User: A loop tryptophan stands out in this site on UPF0127 protein PYRAB11210 from Pyrococcus abyssi.

The target is: MGVIINESKSVKWEGKVEIADNFIKRAFGFMLRNPGHALIFILPFETRFNATIHGFFMLKSIDVIFLDSEKTVVDVTTLRPWRIYVPKKAAKYVIEGPVGLRKVLKVEVGDKVEWIT

The starting antibody Fv is: VH: QVQLVESGGGVVRPGRSLRLSCAASGFTFSDALMNWVRQAPGKGLEWVAYILFDGYTKYYRDSVKGRFTISRDDSKNTLYLQMNSLRTEDTAVYYCARHPEYDRYPYSSGTVKSVWGLGTTVTVSS VL: DIVMTQSPLSLSVTPGEPASISCRSSQSDPDDDQPLIIDWYLQKPGHSPQLLIYLVFFRASGVPDRFSGSGSGTEYTLKISRVEAEDVGVYYCMQSSGFTLTFGQGTKLEIK

Computed backbone of the complex, before any changes:
Amino acid sequence: MGVIINESKSVKWEGKVEIADNFIKRAFGFMLRNPGHALIFILPFETRFNATIHGFFMLKSIDVIFLDSEKTVVDVTTLRPWRIYVPKKAAKYVIEGPVGLRKVLKVEVGDKVEWIT
Amino acid sequence: QVQLVESGGGVVRPGRSLRLSCAASGFTFSDALMNWVRQAPGKGLEWVAYILFDGYTKYYRDSVKGRFTISRDDSKNTLYLQMNSLRTEDTAVYYCARHPEYDRYPYSSGTVKSVWGLGTTVTVSS
Amino acid sequence: DIVMTQSPLSLSVTPGEPASISCRSSQSDPDDDQPLIIDWYLQKPGHSPQLLIYLVFFRASGVPDRFSGSGSGTEYTLKISRVEAEDVGVYYCMQSSGFTLTFGQGTKLEIK
Repeated sequence: MGVIINESKSVKWEGKVEIADNFIKRAFGFMLRNPGHALIFILPFETRFNATIHGFFMLKSIDVIFLDSEKTVVDVTTLRPWRIYVPKKAAKYVIEGPVGLRKVLKVEVGDKVEWIT
Repeated sequence: QVQLVESGGGVVRPGRSLRLSCAASGFTFSDALMNWVRQAPGKGLEWVAYILFDGYTKYYRDSVKGRFTISRDDSKNTLYLQMNSLRTEDTAVYYCARHPEYDRYPYSSGTVKSVWGLGTTVTVSS
Repeated sequence: DIVMTQSPLSLSVTPGEPASISCRSSQSDPDDDQPLIIDWYLQKPGHSPQLLIYLVFFRASGVPDRFSGSGSGTEYTLKISRVEAEDVGVYYCMQSSGFTLTFGQGTKLEIK
């Protein structure tokens, strides 16, 4: 069990929170097998283009929160199955979770986010 | 070493049925999204159907809906295409293909590729 | 279904020169001005298709860096910076954003 915290708004989301390997790790199919989990990707560097996420093989939408290297929210979206999303700004961290995560956390661009796994 | 081998093609009259098989080896078949793609003589590629790794989520091109059924048997590493009510326009080489296994985030991996069989020929003629 | 229309359908190129192949989709992604999922394949004479570019932009394993992909909205492009003899064959774009997969008609590339 873990927690994701929007420090700017003093709200949290409690649940299973897992850290994905950022370099070689494949989360391929993980969200299908663990639909209530939040998964945090740590990218090898702050990047916009290579932080592109796809929903190929997905059966359900997910909430996605993009954070820069300072853990400041730079973009937020709900990714539909069979879609691609290029973030609006460069990200270092990407939080993927069940639809509703972004509402519970009340995330907006500029907010600071932390987590405990 | 990754390999897909199709079988079951042949020559049949319109209205008949054929069942195609595709034997897979060298990868974890149960994790793969699998496709049938066909190519009529002298024509371009035409997607026919795919099936997800859950074995239940299936999609078909409109012209084969209700006539063709894609299925998989993960215990045998085998993909199937049951083709009923065949028409002359179904004449083609039928390829078994593993859809590319995209990385979650497309950086640095260099490992994304697709895998195709050599095809099996289906000829529907009177 | 999303229809993919390729142009040109045939292309004859002098070795060492650039080539460009376009695909136009009948629809665009209605959300957030994002591209469709577009892959590019090459079918060399007598062979099964092979993946060149996936997710619009990214080269598949073993594909030389002279191949590149781009696009958004309804327009998608495959470029070859310097054509070589081994590049002959038929190029296809394929979309998968509509839950069904559709190929373009193909573009035959030949050497002058």

How should I read the comparisons?

Expert: Every structure and outcome here is computed, with no measured affinity behind it. Each variant is built on, and compared with, the best design so far, called the reference. Numbering is sequential along each chain. Antibody residues are marked heavy or light; all others are the target's.

User: What does heavy D103W + heavy Y107F + light F57Y do?

Expert: It ties with the reference in silico. Heavy W103 adds packing against target F23, R26 and A27, and light Y57 reaches V86. Heavy F107, lacking the hydroxyl, loses its hydrogen bond to the N22 backbone, so gains and losses may cancel.

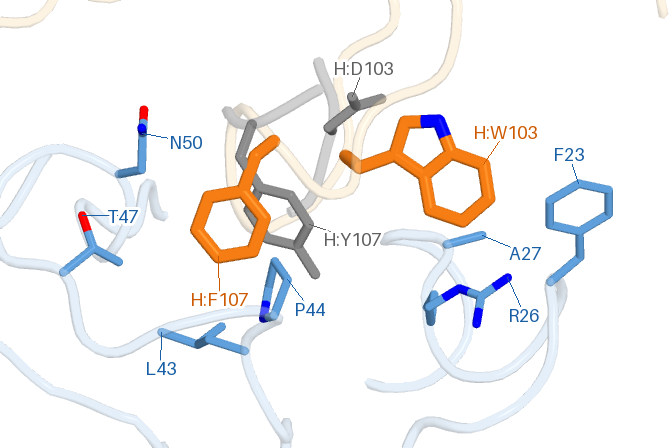
Heavy Y107F and heavy D103W, with old side chains gray and new ones orange, near target F23, R26, L43 and P44 in blue. These views use one predicted model apiece and draw its polar contacts as dashes; the description keeps to bonds found in a majority of the models.

User: And heavy Y102E + heavy D103W?

Expert: This probably underperforms in silico. Heavy Y102 lies against target H54 and F56, which glutamate only grazes. Since heavy D103W also appears in the preceding tie, the lost ring is the likelier cost.

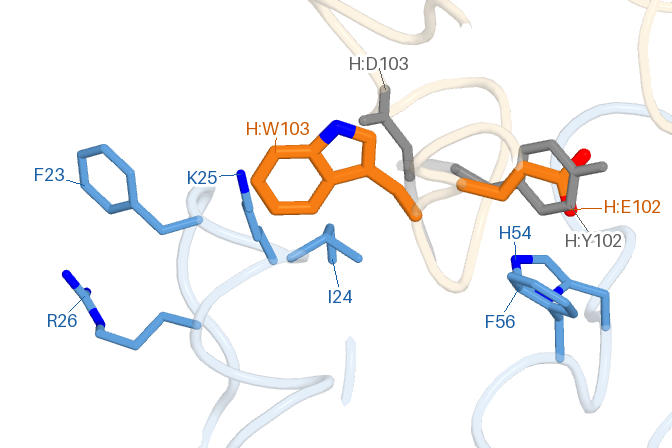
Heavy D103W and heavy Y102E with target F23, K25, H54 and F56.

User: Heavy D103E + heavy P106K?

Expert: It is probably inferior by the score. Heavy K106 gains a backbone hydrogen bond with target N50, but heavy R104 and heavy Y105 both leave I53, suggesting a less snug CDR-H3.

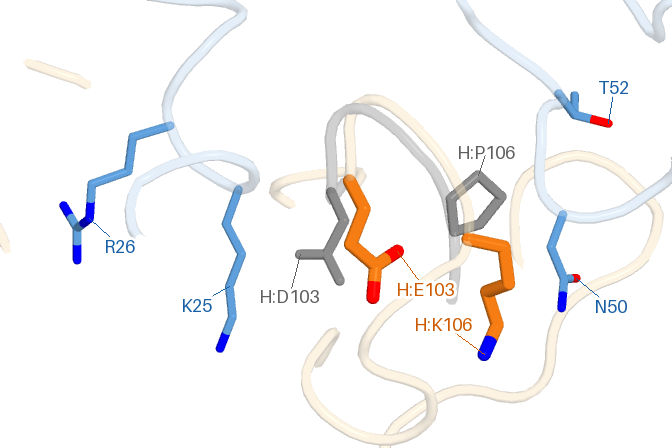
Heavy D103E and heavy P106K with target K25, R26, N50 and T52.

User: What about heavy D103E + heavy Y105V?

Expert: Predicted binding is about level. Valine keeps hydrophobic contact with target F41, A51, I53 and V94 but cannot hydrogen-bond to E96 as tyrosine does. A new salt bridge from heavy E103 to R26 may compensate.

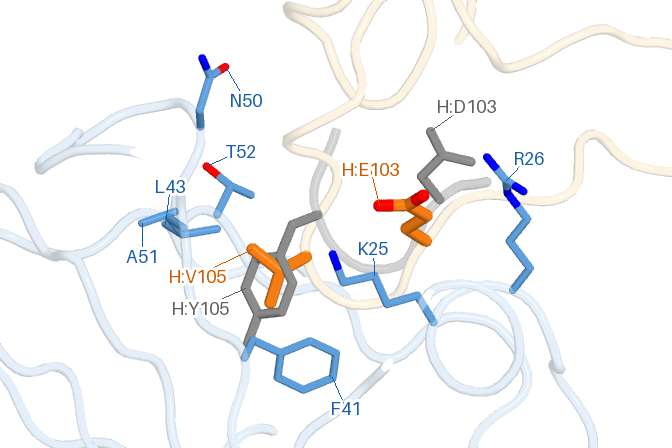
Heavy Y105V and heavy D103E with target R26, F41, L43 and A51.

User: Heavy S109D + light F99P?

Expert: Affinity is expected to change little. Heavy position 109 has no stable target contact with either side chain, and proline still rests against target W82, as phenylalanine does.

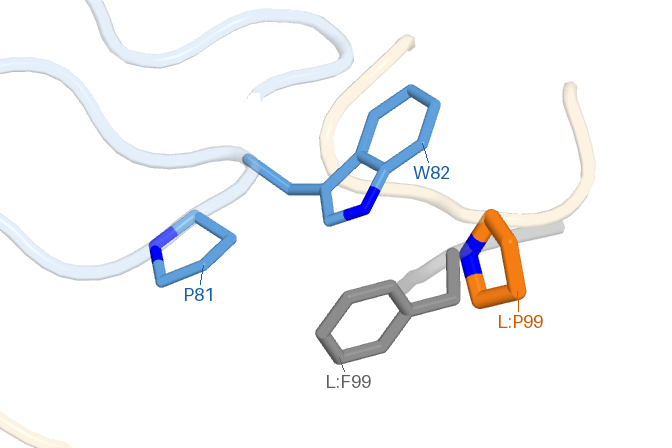
Light F99P beside target P81 and W82.

User: How does heavy F53P + light F58Y + light F99P fare?

Expert: It roughly matches the reference by the score. Heavy P53 gives up packing on target L32 and F57, while light Y58 adds a hydrogen bond to the F49 backbone, perhaps an even trade.

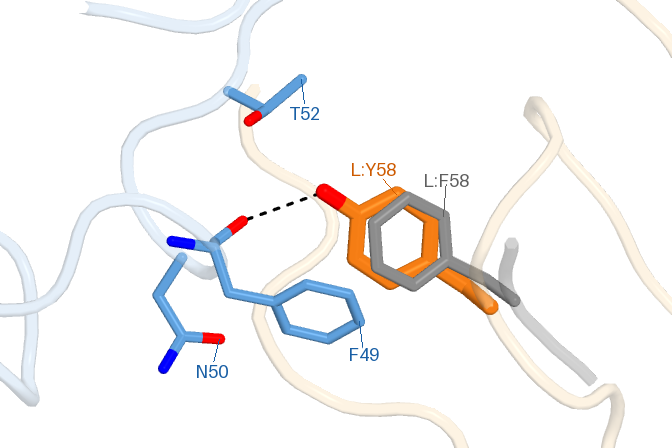
Light F58Y beside target F49, N50 and T52.

User: Heavy L33M + heavy P106K + light F99G?

Expert: The prediction is another draw. Methionine covers target F56, F57 and W82, as the similarly hydrophobic leucine does. Heavy K106 bonds to N50 through the backbone, while glycine nearly loses touch with W82.

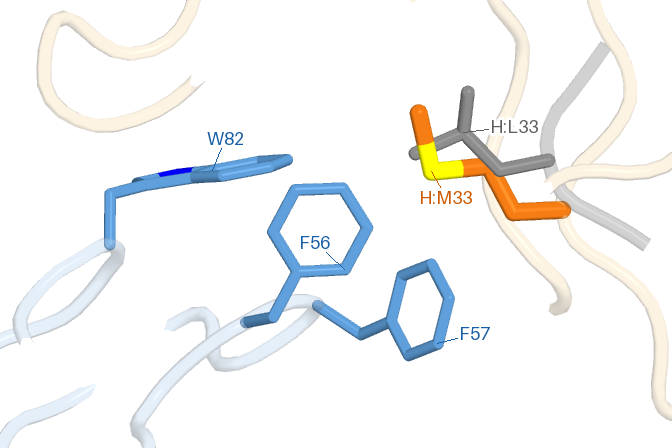
Heavy L33M with target F56, F57 and W82.

User: What happens with light L55Y + light F99W?

Expert: The pair is predicted to diminish binding sharply. In the reference, light L55 meets target H54 and light F99 meets W82. Larger rings might crowd this area, but the variant yields no reliable complex to inspect.

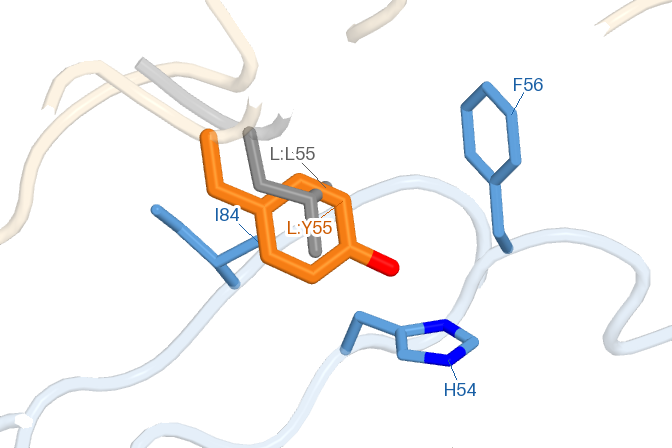
Light L55Y with target H54, F56 and I84.

User: Heavy D103E + heavy P106R + light F99P?

Expert: It likely underperforms in silico. Heavy R106 gains a backbone bond to target N50, but heavy E103 loses its bond to H54 and light P99 only brushes W82. Those losses may outweigh the gain.

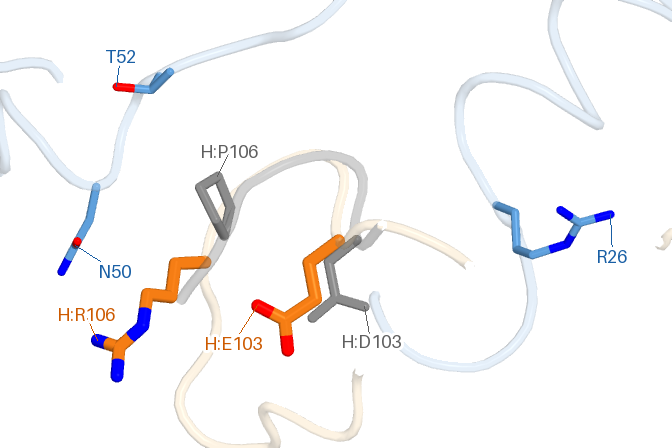
Heavy D103E and heavy P106R with target R26, N50 and T52.

User: And heavy D54N + heavy H99W + light F57T?

Expert: This is expected to reduce affinity greatly. Tryptophan may overfill the space where heavy H99 meets target F56, and threonine removes a ring from F49. The complex cannot be placed with confidence, so both explanations are guesses.

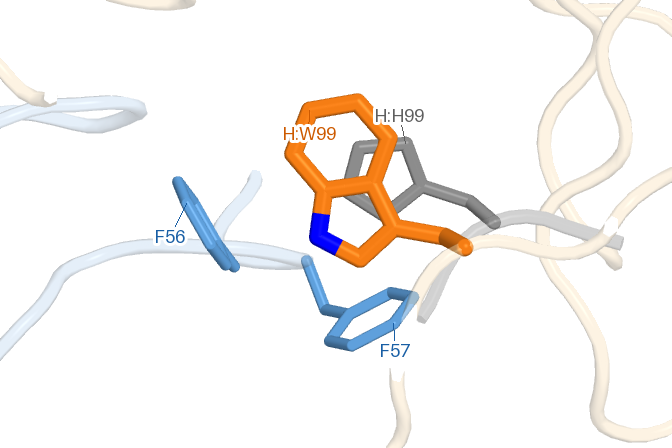
Heavy H99W beside target F56 and F57.

User: Heavy T57N + light Q34E + light S97V?

Expert: It outperforms the starting design in silico and becomes the reference. Light Q34 contacts target Y85 and V86; glutamate instead forms a salt bridge with R80 and packs on L79 and R83, plausibly suiting this basic stretch. Light V97 settles against W82, which serine only skims, while heavy N57 remains peripheral. The whole pose shifts, and no single substitution can take the credit.

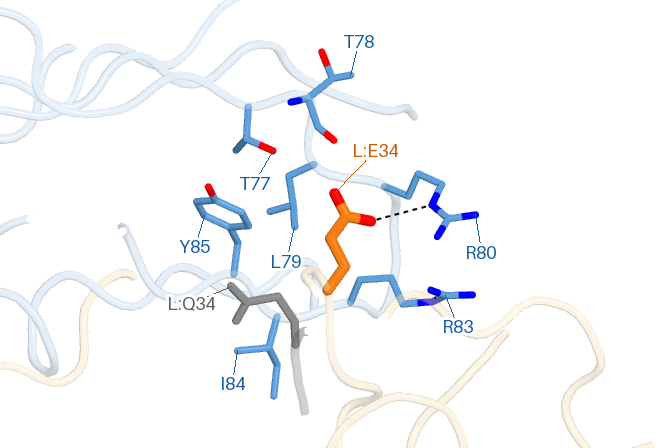
Light Q34E with target L79, R80, R83 and Y85.

User: What about heavy F53W + light V56Y?

Expert: That variant is inferior by the score. Heavy F53 now packs on target F28, whereas tryptophan merely grazes M31. Light Y56 keeps the I84 contact, but light D29 loses its salt bridge to R80. Either loss could matter.

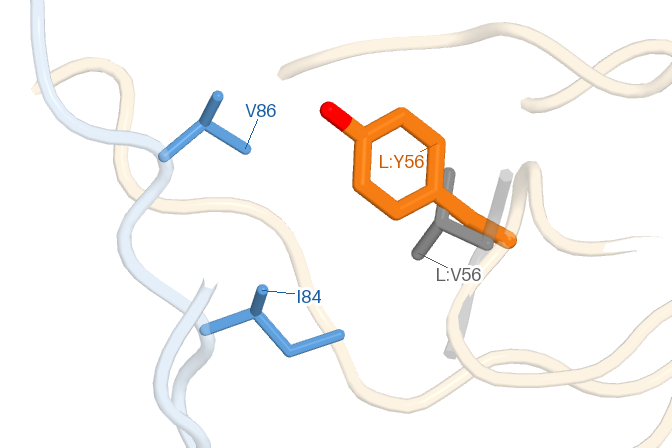
Light V56Y beside target I84 and V86.

User: Heavy L33E + light I37W?

Expert: Binding is predicted to diminish severely, with no dependable pose. In the reference, heavy L33 touches target F57, and light I37 nestles among F56, W82, R83 and I84. Charge and extra bulk may both fit this largely hydrophobic surface poorly.

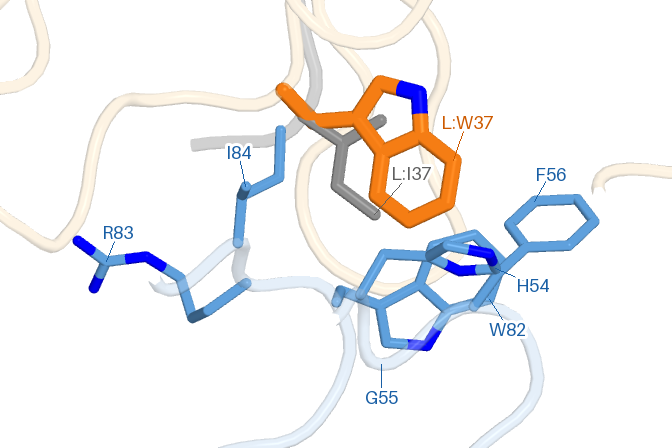
Light I37W with target F56, W82, R83 and I84.

User: Heavy Y50W + heavy P106A + light V56D?

Expert: Computed binding holds about steady. Heavy W50 adds target F56, heavy A106 gains a backbone bond with T52, and light D56 stays against I84. Heavy Y105 loses packing on A51, T52 and I53, possibly offsetting the gains.

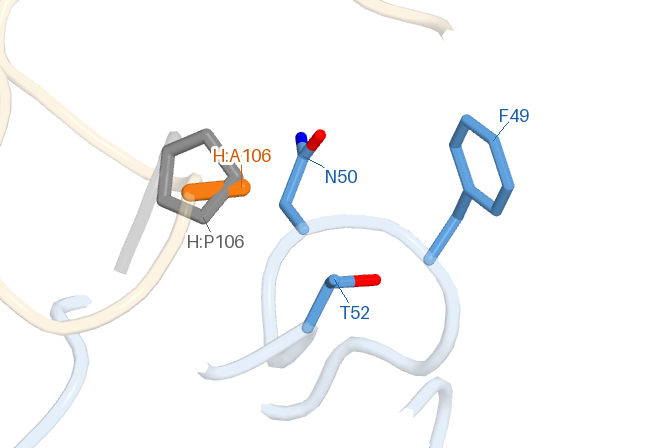
Heavy P106A beside target F49, N50 and T52.

User: What does heavy Y107Q + light P35M do?

Expert: It is predicted to boost binding, and both substitutions carry forward. Heavy Q107 trades packing on target L43 and P44 for a backbone hydrogen bond to N50. Light M35 keeps proline's packing and backbone bond with I84. These local changes explain little, though a new salt bridge from heavy D31 to K25 may help.

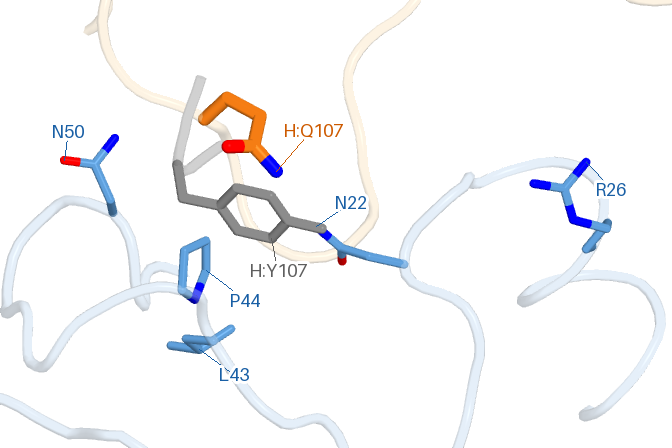
Heavy Y107Q with target N22, L43, P44 and N50.

User: Heavy H99Y + light F99W?

Expert: The variant is about equal in silico. Heavy Y99 still meets target F56, and light W99 still covers F57, L59 and W82. Tolerance of light F99W here casts suspicion on light L55Y in their earlier pairing, although the pose has since shifted.

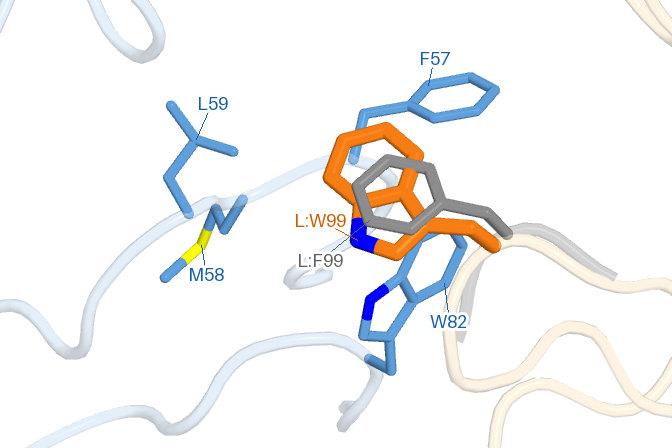
Light F99W with target F57, L59 and W82.

User: And heavy S30D + heavy L52M + heavy H99I?

Expert: Together they are expected to reduce affinity. Heavy M52 keeps target F57, but heavy I99 loses F56. Target K25 also loses its hydrogen bond with heavy position 30 and its salt bridge with heavy D31, so either area could be responsible.

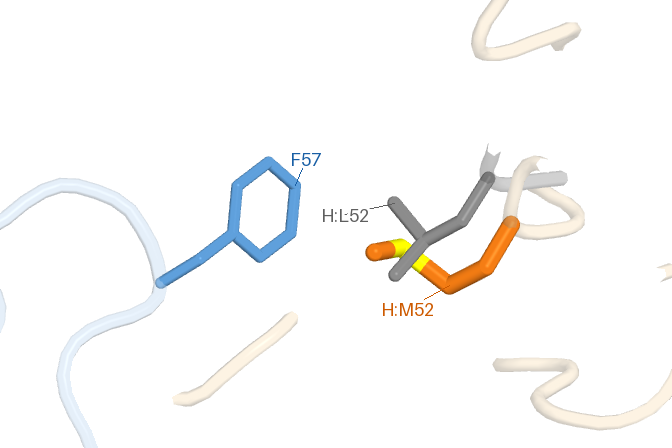
Heavy L52M beside target F57.

User: Heavy Q107Y + light M35L?

Expert: This is superior by the score and becomes the reference. The restored tyrosine lies across target N22, L43, P44 and N50, light L35 keeps the backbone bond with I84, and light D33 gains a salt bridge to K88. The net change across this step and heavy Y107Q + light P35M is just light P35L. That suggests replacing proline helps, perhaps by letting CDR-L1 adjust.

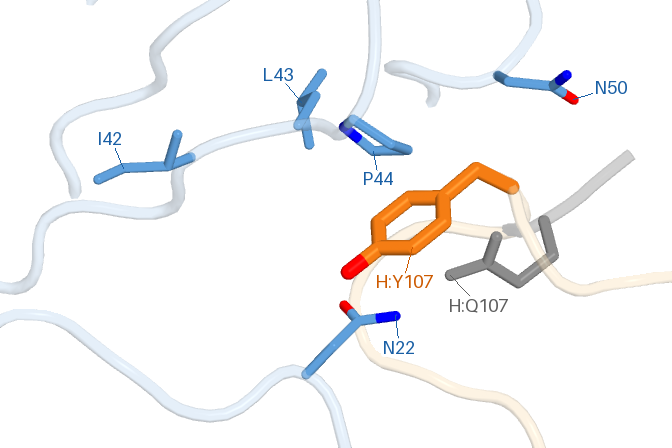
Heavy Q107Y with target N22, L43, P44 and N50.

User: What about heavy L52M + light L35W + light F58V?

Expert: It underperforms by a wide margin in silico. Light W35 adds packing on target I84 and V86, but light V58 loses F49 and T52, and heavy M52 trades F28 for M31. The missing ring at F49 is a plausible cause, though it is not isolated.

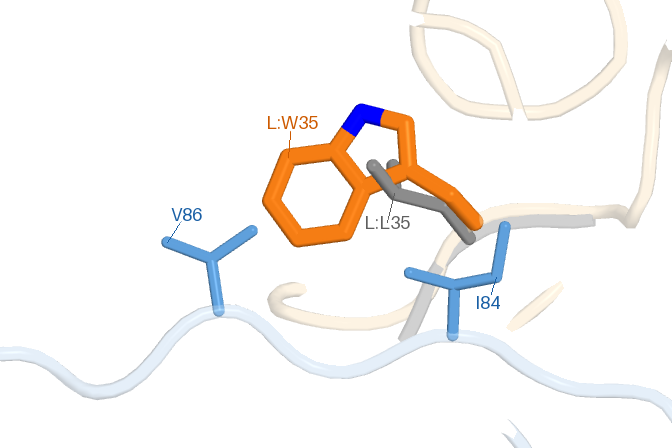
Light L35W beside target I84 and V86.

User: Which design is best overall?

Expert: The one carrying heavy T57N + light Q34E + light P35L + light S97V. It is far superior to the start by the score, with a confidently modelled interface.

Its sequence is: VH: QVQLVESGGGVVRPGRSLRLSCAASGFTFSDALMNWVRQAPGKGLEWVAYILFDGYNKYYRDSVKGRFTISRDDSKNTLYLQMNSLRTEDTAVYYCARHPEYDRYPYSSGTVKSVWGLGTTVTVSS VL: DIVMTQSPLSLSVTPGEPASISCRSSQSDPDDDELLIIDWYLQKPGHSPQLLIYLVFFRASGVPDRFSGSGSGTEYTLKISRVEAEDVGVYYCMQSVGFTLTFGQGTKLEIK

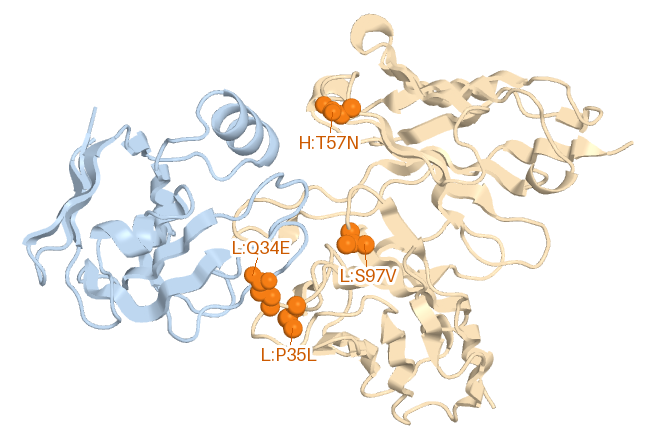
The whole final complex, with the target pale blue, the binder pale orange and side chains that differ from the start as orange spheres.

User: What does this target want from a binder?

Expert: The predictions favor hydrophobic cover for target F56, F57 and W82, supplied by aliphatic heavy L33, light I37 and light V97, with rings at heavy 99 and heavy 102. Light 99 tolerates several side chains. In CDR-H3, heavy R104 and heavy Y105 pack on F41 and I53 while offering E96 a charge and a hydroxyl, though valine at heavy 105 is tolerated in one combination.

They also favor acidic light D33 and light E34 facing target K88, R80 and R83, leucine at light 35 with its backbone bonded to I84, and heavy D31 paired with K25. Aromatic side chains at light 57 and light 58 cover F49.

The warnings come from combined substitutions, so they remain inferences. The predictions disfavor charge at heavy 33 or heavy 102, large rings at light 37 or light 55, tryptophan or isoleucine at heavy 99, and stripping the aromatic cover from target F49.